Designing a minibinder for a Burkholderia phage protein

The target is an exported phage protein from Burkholderia cenocepacia.

Target sequence: MKKLVLLAMLVSGAASAQDAYVMFKGSPATENVSAERYIYVLFKNKPCKLPIANAPYMHKAAIFNTENPDIGCWGKTLDASNAEVLIIGPHGHKSTAALTEFYSATLDKDGTGHLKGRAMSFDEYFSNIKKSQHRSD

Starting binder sequence: MERLFVVIHDDEEGTAVEIVDEETLKLILSGKRPMVFKDEIDPEYIEVYPLEVPEEMENAPLPDPIAEPEIPEFSSPKEVFRYILGEEN

Structure prediction before any mutation:
Amino acid sequence: MKKLVLLAMLVSGAASAQDAYVMFKGSPATENVSAERYIYVLFKNKPCKLPIANAPYMHKAAIFNTENPDIGCWGKTLDASNAEVLIIGPHGHKSTAALTEFYSATLDKDGTGHLKGRAMSFDEYFSNIKKSQHRSD
Amino acid sequence: MERLFVVIHDDEEGTAVEIVDEETLKLILSGKRPMVFKDEIDPEYIEVYPLEVPEEMENAPLPDPIAEPEIPEFSSPKEVFRYILGEEN
Repeated sequence: MKKLVLLAMLVSGAASAQDAYVMFKGSPATENVSAERYIYVLFKNKPCKLPIANAPYMHKAAIFNTENPDIGCWGKTLDASNAEVLIIGPHGHKSTAALTEFYSATLDKDGTGHLKGRAMSFDEYFSNIKKSQHRSD
Repeated sequence: MERLFVVIHDDEEGTAVEIVDEETLKLILSGKRPMVFKDEIDPEYIEVYPLEVPEEMENAPLPDPIAEPEIPEFSSPKEVFRYILGEEN
């Protein structure tokens, strides 16, 4: 009885895990990725509250391919592939990347990512490009 | 419909970022308006990205530009996640 109640509470806590796109070093050999491997973490549901101009239109990003880890903002651009993301930091970091380089994940409180598949498949990427070239049938 | 653009001016002195509508973008690119945090603008250092606005933000007004925040220095990924996820306490 007590252990079932405790287990139910733990499951409820896990349901509030953070959804993100993650880019990391190396291949996804397992379903889990430790935070030490991250290059970028793009939070899907955390508004960017940094005082970068108009930051509420972007979401929070963790940036690890810098001299020191940092927190910034990210957003999708309106490029032909529908895959481009812009990542900007308050200390001058700026970069673009493609969602084909990211995996969808849920994050534990310590940042460990539980992978759920690629954020955008290569099939979807090329399909988007074909749609944007409709005028050239 | 109103499109938004991320405008980045990145030179040796630093990086200025502003999110603007198309009318303001044209003023910046033609030299008729400086960026909020950058008086000296050279169009060759400007990058422009059309921004997809999240659905939950479609009706939000454009906020005023804000100076760079103070972000703590982090030494490990775990410190970053502690900071980000701890803010929800």

Every structure and binding effect described here is computed rather than measured.

1. V6M+S76Y comes out behind in the prediction, so the starting design remains the baseline. On the binder's first strand, Val6 touches target Leu86, and methionine also reaches target Met58 and Ile88. Binder loop position 76 only grazes target Pro69 either way. Binder Tyr49, Leu51 and Leu62 lose contacts, which may reflect crowding, though neither edit is tested alone.

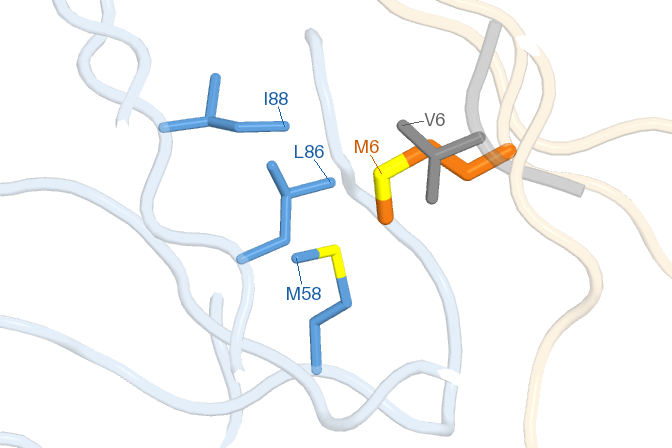
V6M, with the old side chain gray, the new one orange, and target Met58, Leu86 and Ile88 blue. These views use one predicted model apiece and draw its polar contacts as dashes; the description keeps to bonds found in a majority of the models.

2. P50F+F74E leaves predicted binding about the same and is not kept. On the binder's third strand, Phe50 preserves proline's packing and backbone hydrogen bond with target Leu78. At binder loop position 74, glutamate trades packing against target Pro69 and Ile71 for a backbone hydrogen bond to target Asn68.

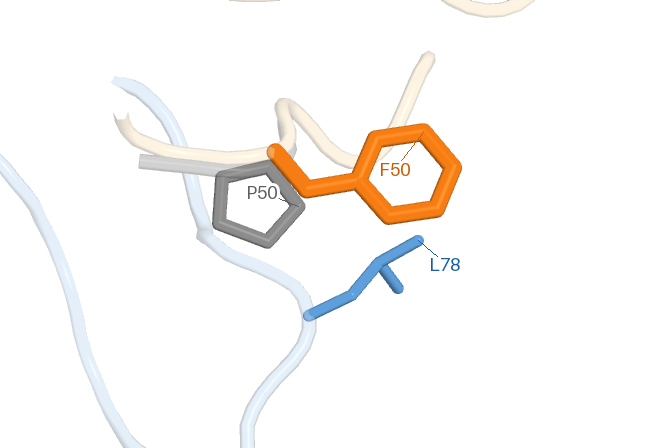
P50F beside target Leu78.

3. A60P+F81Y comes out level in the prediction, and the baseline stands. In the binder's loop, Pro60 replaces a backbone hydrogen bond to target Tyr57 with packing there and on neighbouring Pro56. In the binder's second helix, Tyr81 hydrogen-bonds to the backbone of target Asp108 but loses phenylalanine's contacts with target Ala35, Tyr38, Val41 and Phe64. Gains and losses may cancel.

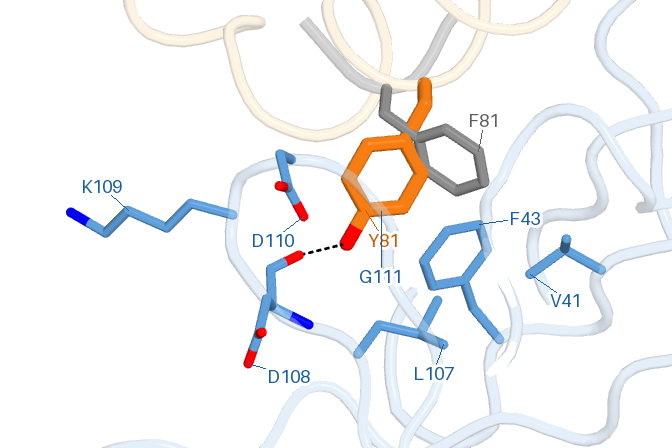
F81Y among target Val41, Phe43, Leu107, Asp108 and Asp110.

4. For I66Y the predicted effect is positive, and this mutant becomes the baseline. Binder loop residue Ile66 only brushes target Pro51, and tyrosine makes no consistent contact, so the contacts do not explain the gain.

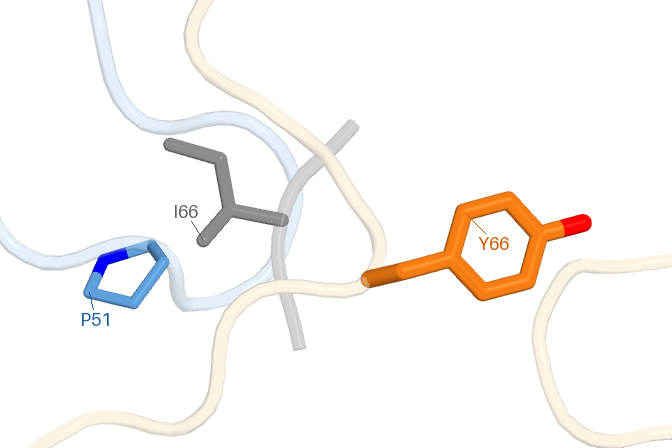
I66Y with target Pro51.

5. With Y49N+A67M, predicted binding is weaker, and both edits are dropped. Binder Tyr49, on the third strand, spans target Thr77, Leu86 and Thr96, whereas asparagine reaches only Leu86. Binder loop position 67 touches target Pro51 either way. Losing the broad aromatic ring is the likelier cause, but it is not isolated.

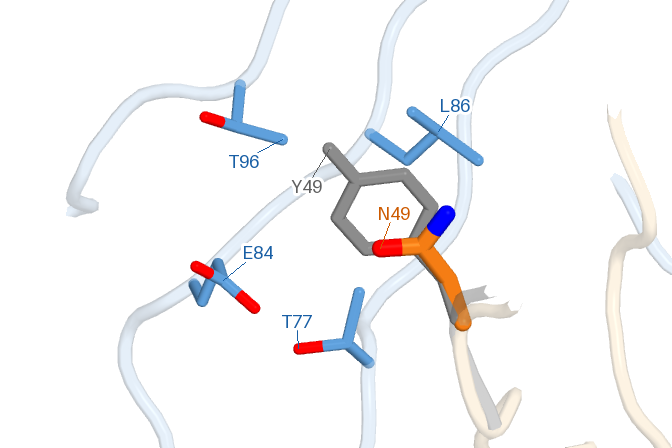
Y49N facing target Thr77, Glu84, Leu86 and Thr96.

6. L51H falls far behind in the prediction and is discarded. Binder Leu51, just past the third strand, rests against target Gly75. Histidine instead touches target Tyr57 and Met58 and hydrogen-bonds to the Tyr57 backbone. Placing a polar ring in these largely nonpolar surroundings may cost more than that bond returns.

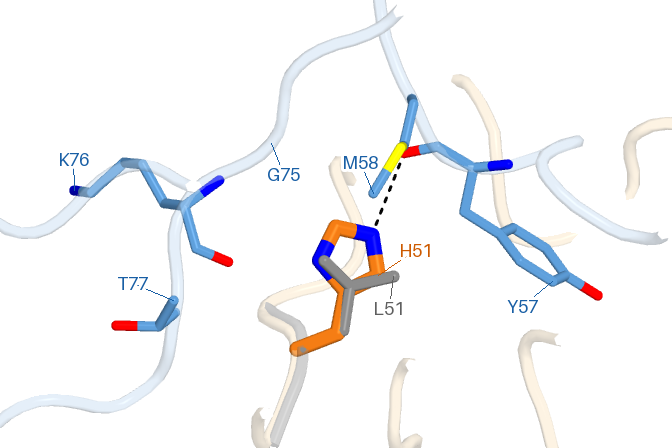
L51H among target Tyr57, Met58 and Gly75.

7. T15H+E88Q makes no appreciable difference to predicted binding, so the baseline stays. On the binder's second strand, His15 settles against target Gly92, which threonine only skims. Binder position 88, in the second helix, has no lasting contact with either side chain.

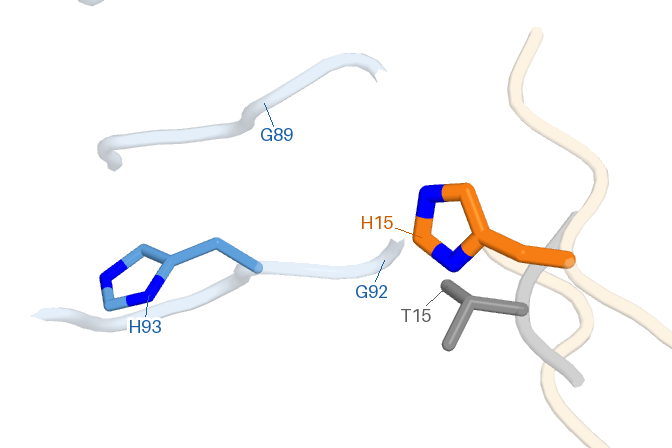
T15H near target Gly89, Gly92 and His93.

8. The predicted effect of D10M+Y49P+P50E+L51D is strongly negative, and nothing is kept. In the baseline, binder Asp10 forms a salt bridge with target Lys94, while binder residues 49 to 51 lie along target Gly75, Thr77 and Leu78. The mutant cannot be placed reliably, so its contacts are unknown. Proline may distort the third strand, and aspartate may bury a charge.

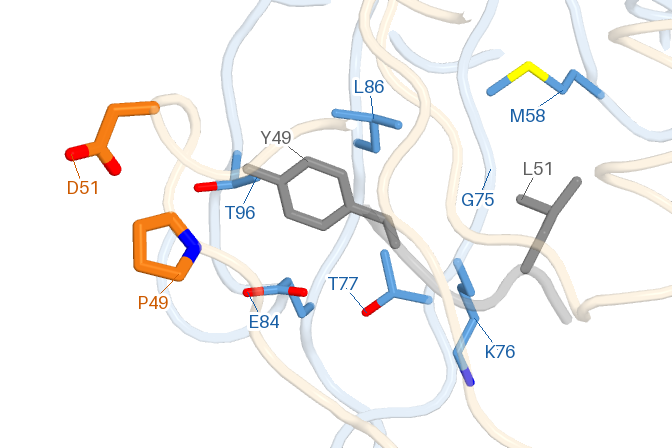
Y49P+L51D laid onto the earlier design's pose, near target Met58, Gly75, Thr77 and Leu86.

9. Y49P+L51V+E58Q+F81M gives much weaker predicted binding and is set aside. Again the bound arrangement is uncertain. Besides altering binder Tyr49 and Leu51, it removes the Phe81 ring from a target pocket that includes Tyr38, Val41, Phe43 and Phe64. Binder loop residue Glu58 has only a glancing contact to lose. Y49P recurs from the previous mutant, but its own share remains unresolved.

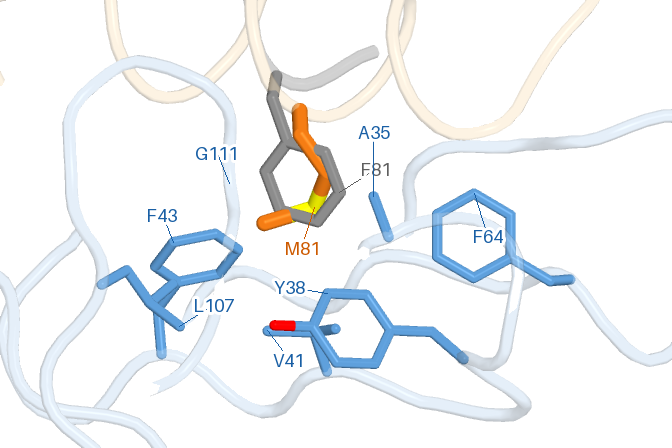
F81M surrounded by target Tyr38, Val41, Phe43, Phe64 and Leu107.

10. P63A+D64E comes out ahead in the prediction, and both loop edits join the baseline. Binder Pro63 simply leans on target Asn54, whereas alanine hydrogen-bonds to it, backbone to backbone. Unlike proline, alanine has a backbone NH to donate, which plausibly helps. Binder position 64 goes from grazing target Pro51 to no stable contact, though it could still contribute.

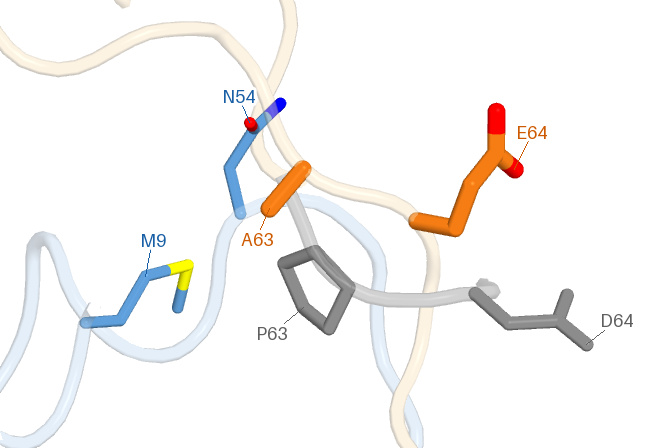
P63A+D64E near target Met9 and Asn54, with the old binder laid onto the new pose.

11. Predicted binding is stronger with D21T+N59G+Y66L+K78E, which becomes the baseline. Binder Tyr66 by now touches target Lys49, Ala55 and Pro56, and leucine retains only Lys49. Binder positions 21 (second strand), 59 (loop) and 78 (second helix) have no persistent contacts before or after. Binder Ala63 picks up target Pro56, but the contacts offer no clear explanation.

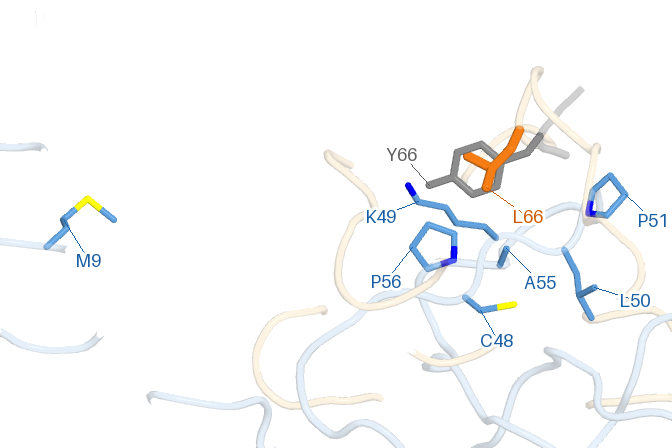
Y66L with target Lys49, Pro51, Ala55 and Pro56.

12. V80W+I84Q, in the binder's second helix, has a positive predicted effect and is carried forward. Binder Val80 touches target Phe64 and Ile71. Tryptophan adds target Phe43, Lys60, Ala62, Pro69 and Asp70, and hydrogen-bonds to the Asp70 backbone. Binder Gln84 gives up isoleucine's packing against target Phe43 and Ile71 but hydrogen-bonds to target Gln18 and Lys60. The edits may cooperate, the large ring filling a hollow while the amide satisfies its polar rim.

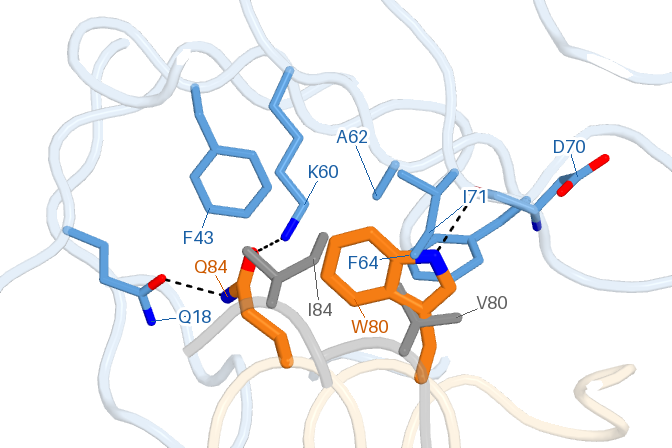
V80W+I84Q against target Gln18, Phe43, Lys60, Phe64 and Asp70.

13. M57P lands behind the baseline in the prediction and is dropped. Binder loop residue Met57 touches target Pro56 and Tyr57, while proline keeps only Tyr57. Binder Pro54 and Glu56 also lose their hold on target His59, suggesting that the rigid ring reshapes the loop.

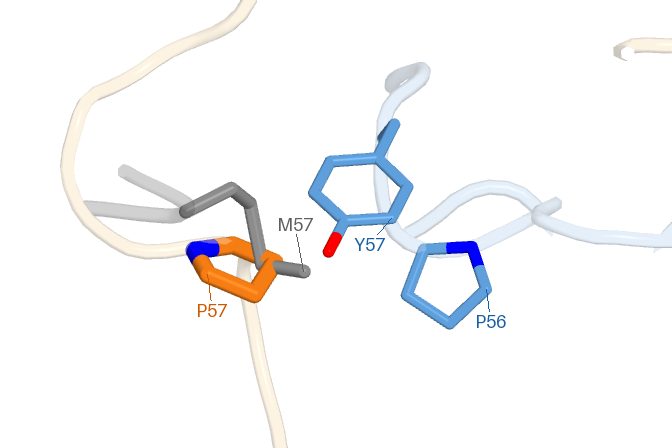
M57P beside target Pro56 and Tyr57.

14. With I19K, predicted binding is far weaker, so isoleucine stays. On the binder's second strand, Ile19 nestles against target Ile52, Asn54 and Met58. Lysine touches target Asn54 and Tyr57 but loses Ile52, Met58 and the backbone hydrogen bond to Asn54. A flexible, charged side chain probably suits this hydrophobic patch poorly.

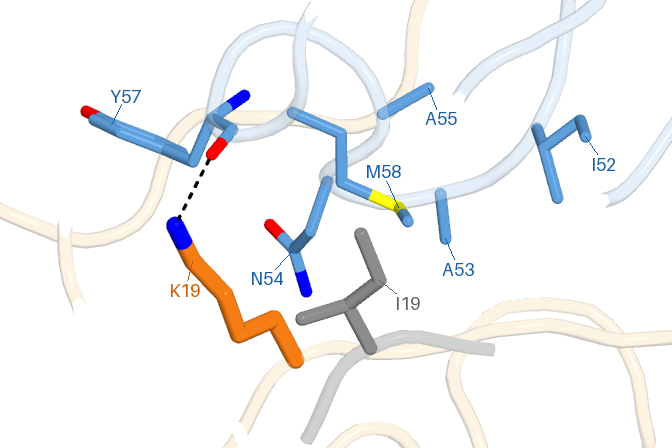
I19K among target Ile52, Asn54, Tyr57 and Met58.

15. For A63N+W80L the predicted effect is negative, and the baseline holds. Binder Asn63 preserves alanine's contacts, including the backbone bonding to target Asn54. Binder Leu80 loses target Phe43, Lys60 and the hydrogen bond to Asp70. That points toward the missing tryptophan, although the paired edits leave this unproven.

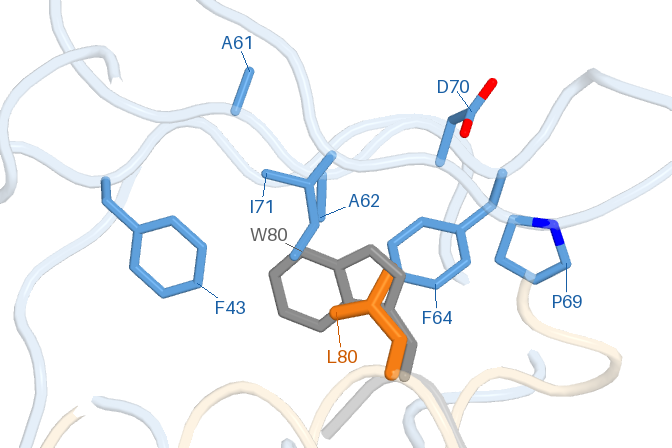
W80L with target Phe43, Ala62, Phe64, Asp70 and Ile71.

16. E52D+F74Y comes out far behind in the prediction, and neither loop edit is kept. Binder Asp52 retains glutamate's contacts, including the salt bridge to target Lys76. Binder Tyr74 loses phenylalanine's packing against target Pro69 and Ile71 and its backbone hydrogen bond to target Asn68. Binder Pro54 and Glu56 also release target His59. The shorter acid may tug the loop, but the contacts do not settle the cause.

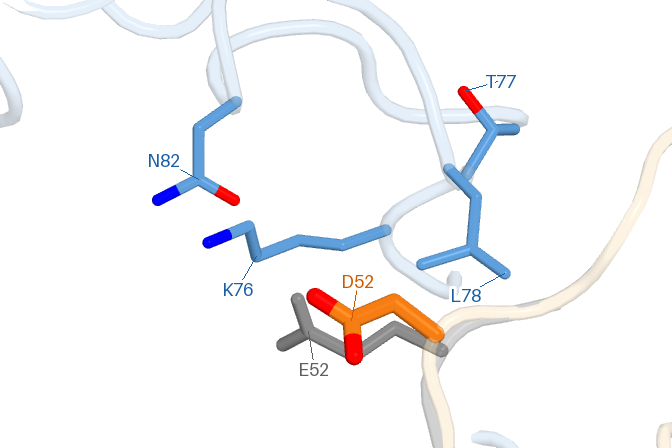
E52D near target Lys76, Thr77, Leu78 and Asn82.

The best design overall is mutant 12, with much stronger predicted binding than the start. Relative to that start, it carries D21T+N59G+P63A+D64E+I66L+K78E+V80W+I84Q.

Final binder sequence: MERLFVVIHDDEEGTAVEIVTEETLKLILSGKRPMVFKDEIDPEYIEVYPLEVPEEMEGAPLAEPLAEPEIPEFSSPEEWFRYQLGEEN

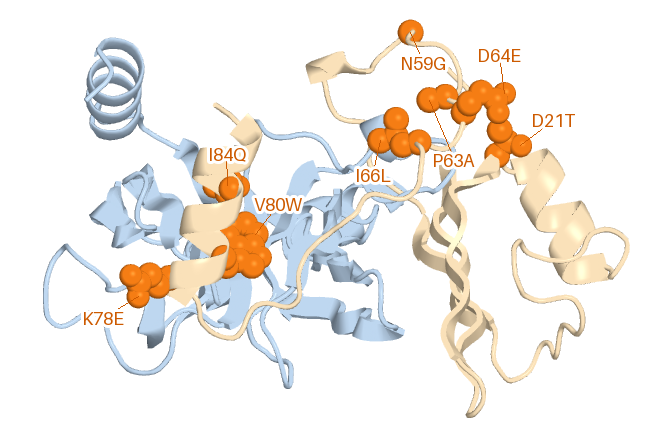
The whole final complex, with the target pale blue, the binder pale orange, and side chains that differ from the start as orange spheres.

In and beside the binder's strands, the predictions favor hydrophobic side chains: Ile19 against target Ile52 and Met58, Leu51 against target Tyr57, Met58 and Gly75, and probably an aromatic Tyr49 across target Thr77, Leu86 and Thr96. Binder Pro50 and Glu52 pair their backbones with target Leu78 and Lys76, and the glutamate adds a salt bridge.

In the binder's long loop, the predictions favor Met57 beside target Pro56 and Tyr57, and apparently a residue at 63 whose backbone can bond to target Asn54. In its second helix, they favor bulky Trp80 together with polar Gln84, the first covering target Phe43 and Phe64 and the second bonding to target Gln18 and Lys60. An aromatic ring at binder position 81 fills the adjoining pocket.

The predictions argue against lysine at binder position 19, histidine at 51 and proline at 57, each tested alone. Less certainly, combined edits warn against removing the rings at 49, 80 or 81, and against E52D+F74Y. Extra contacts alone do not guarantee stronger predicted binding, as histidine at 51 shows.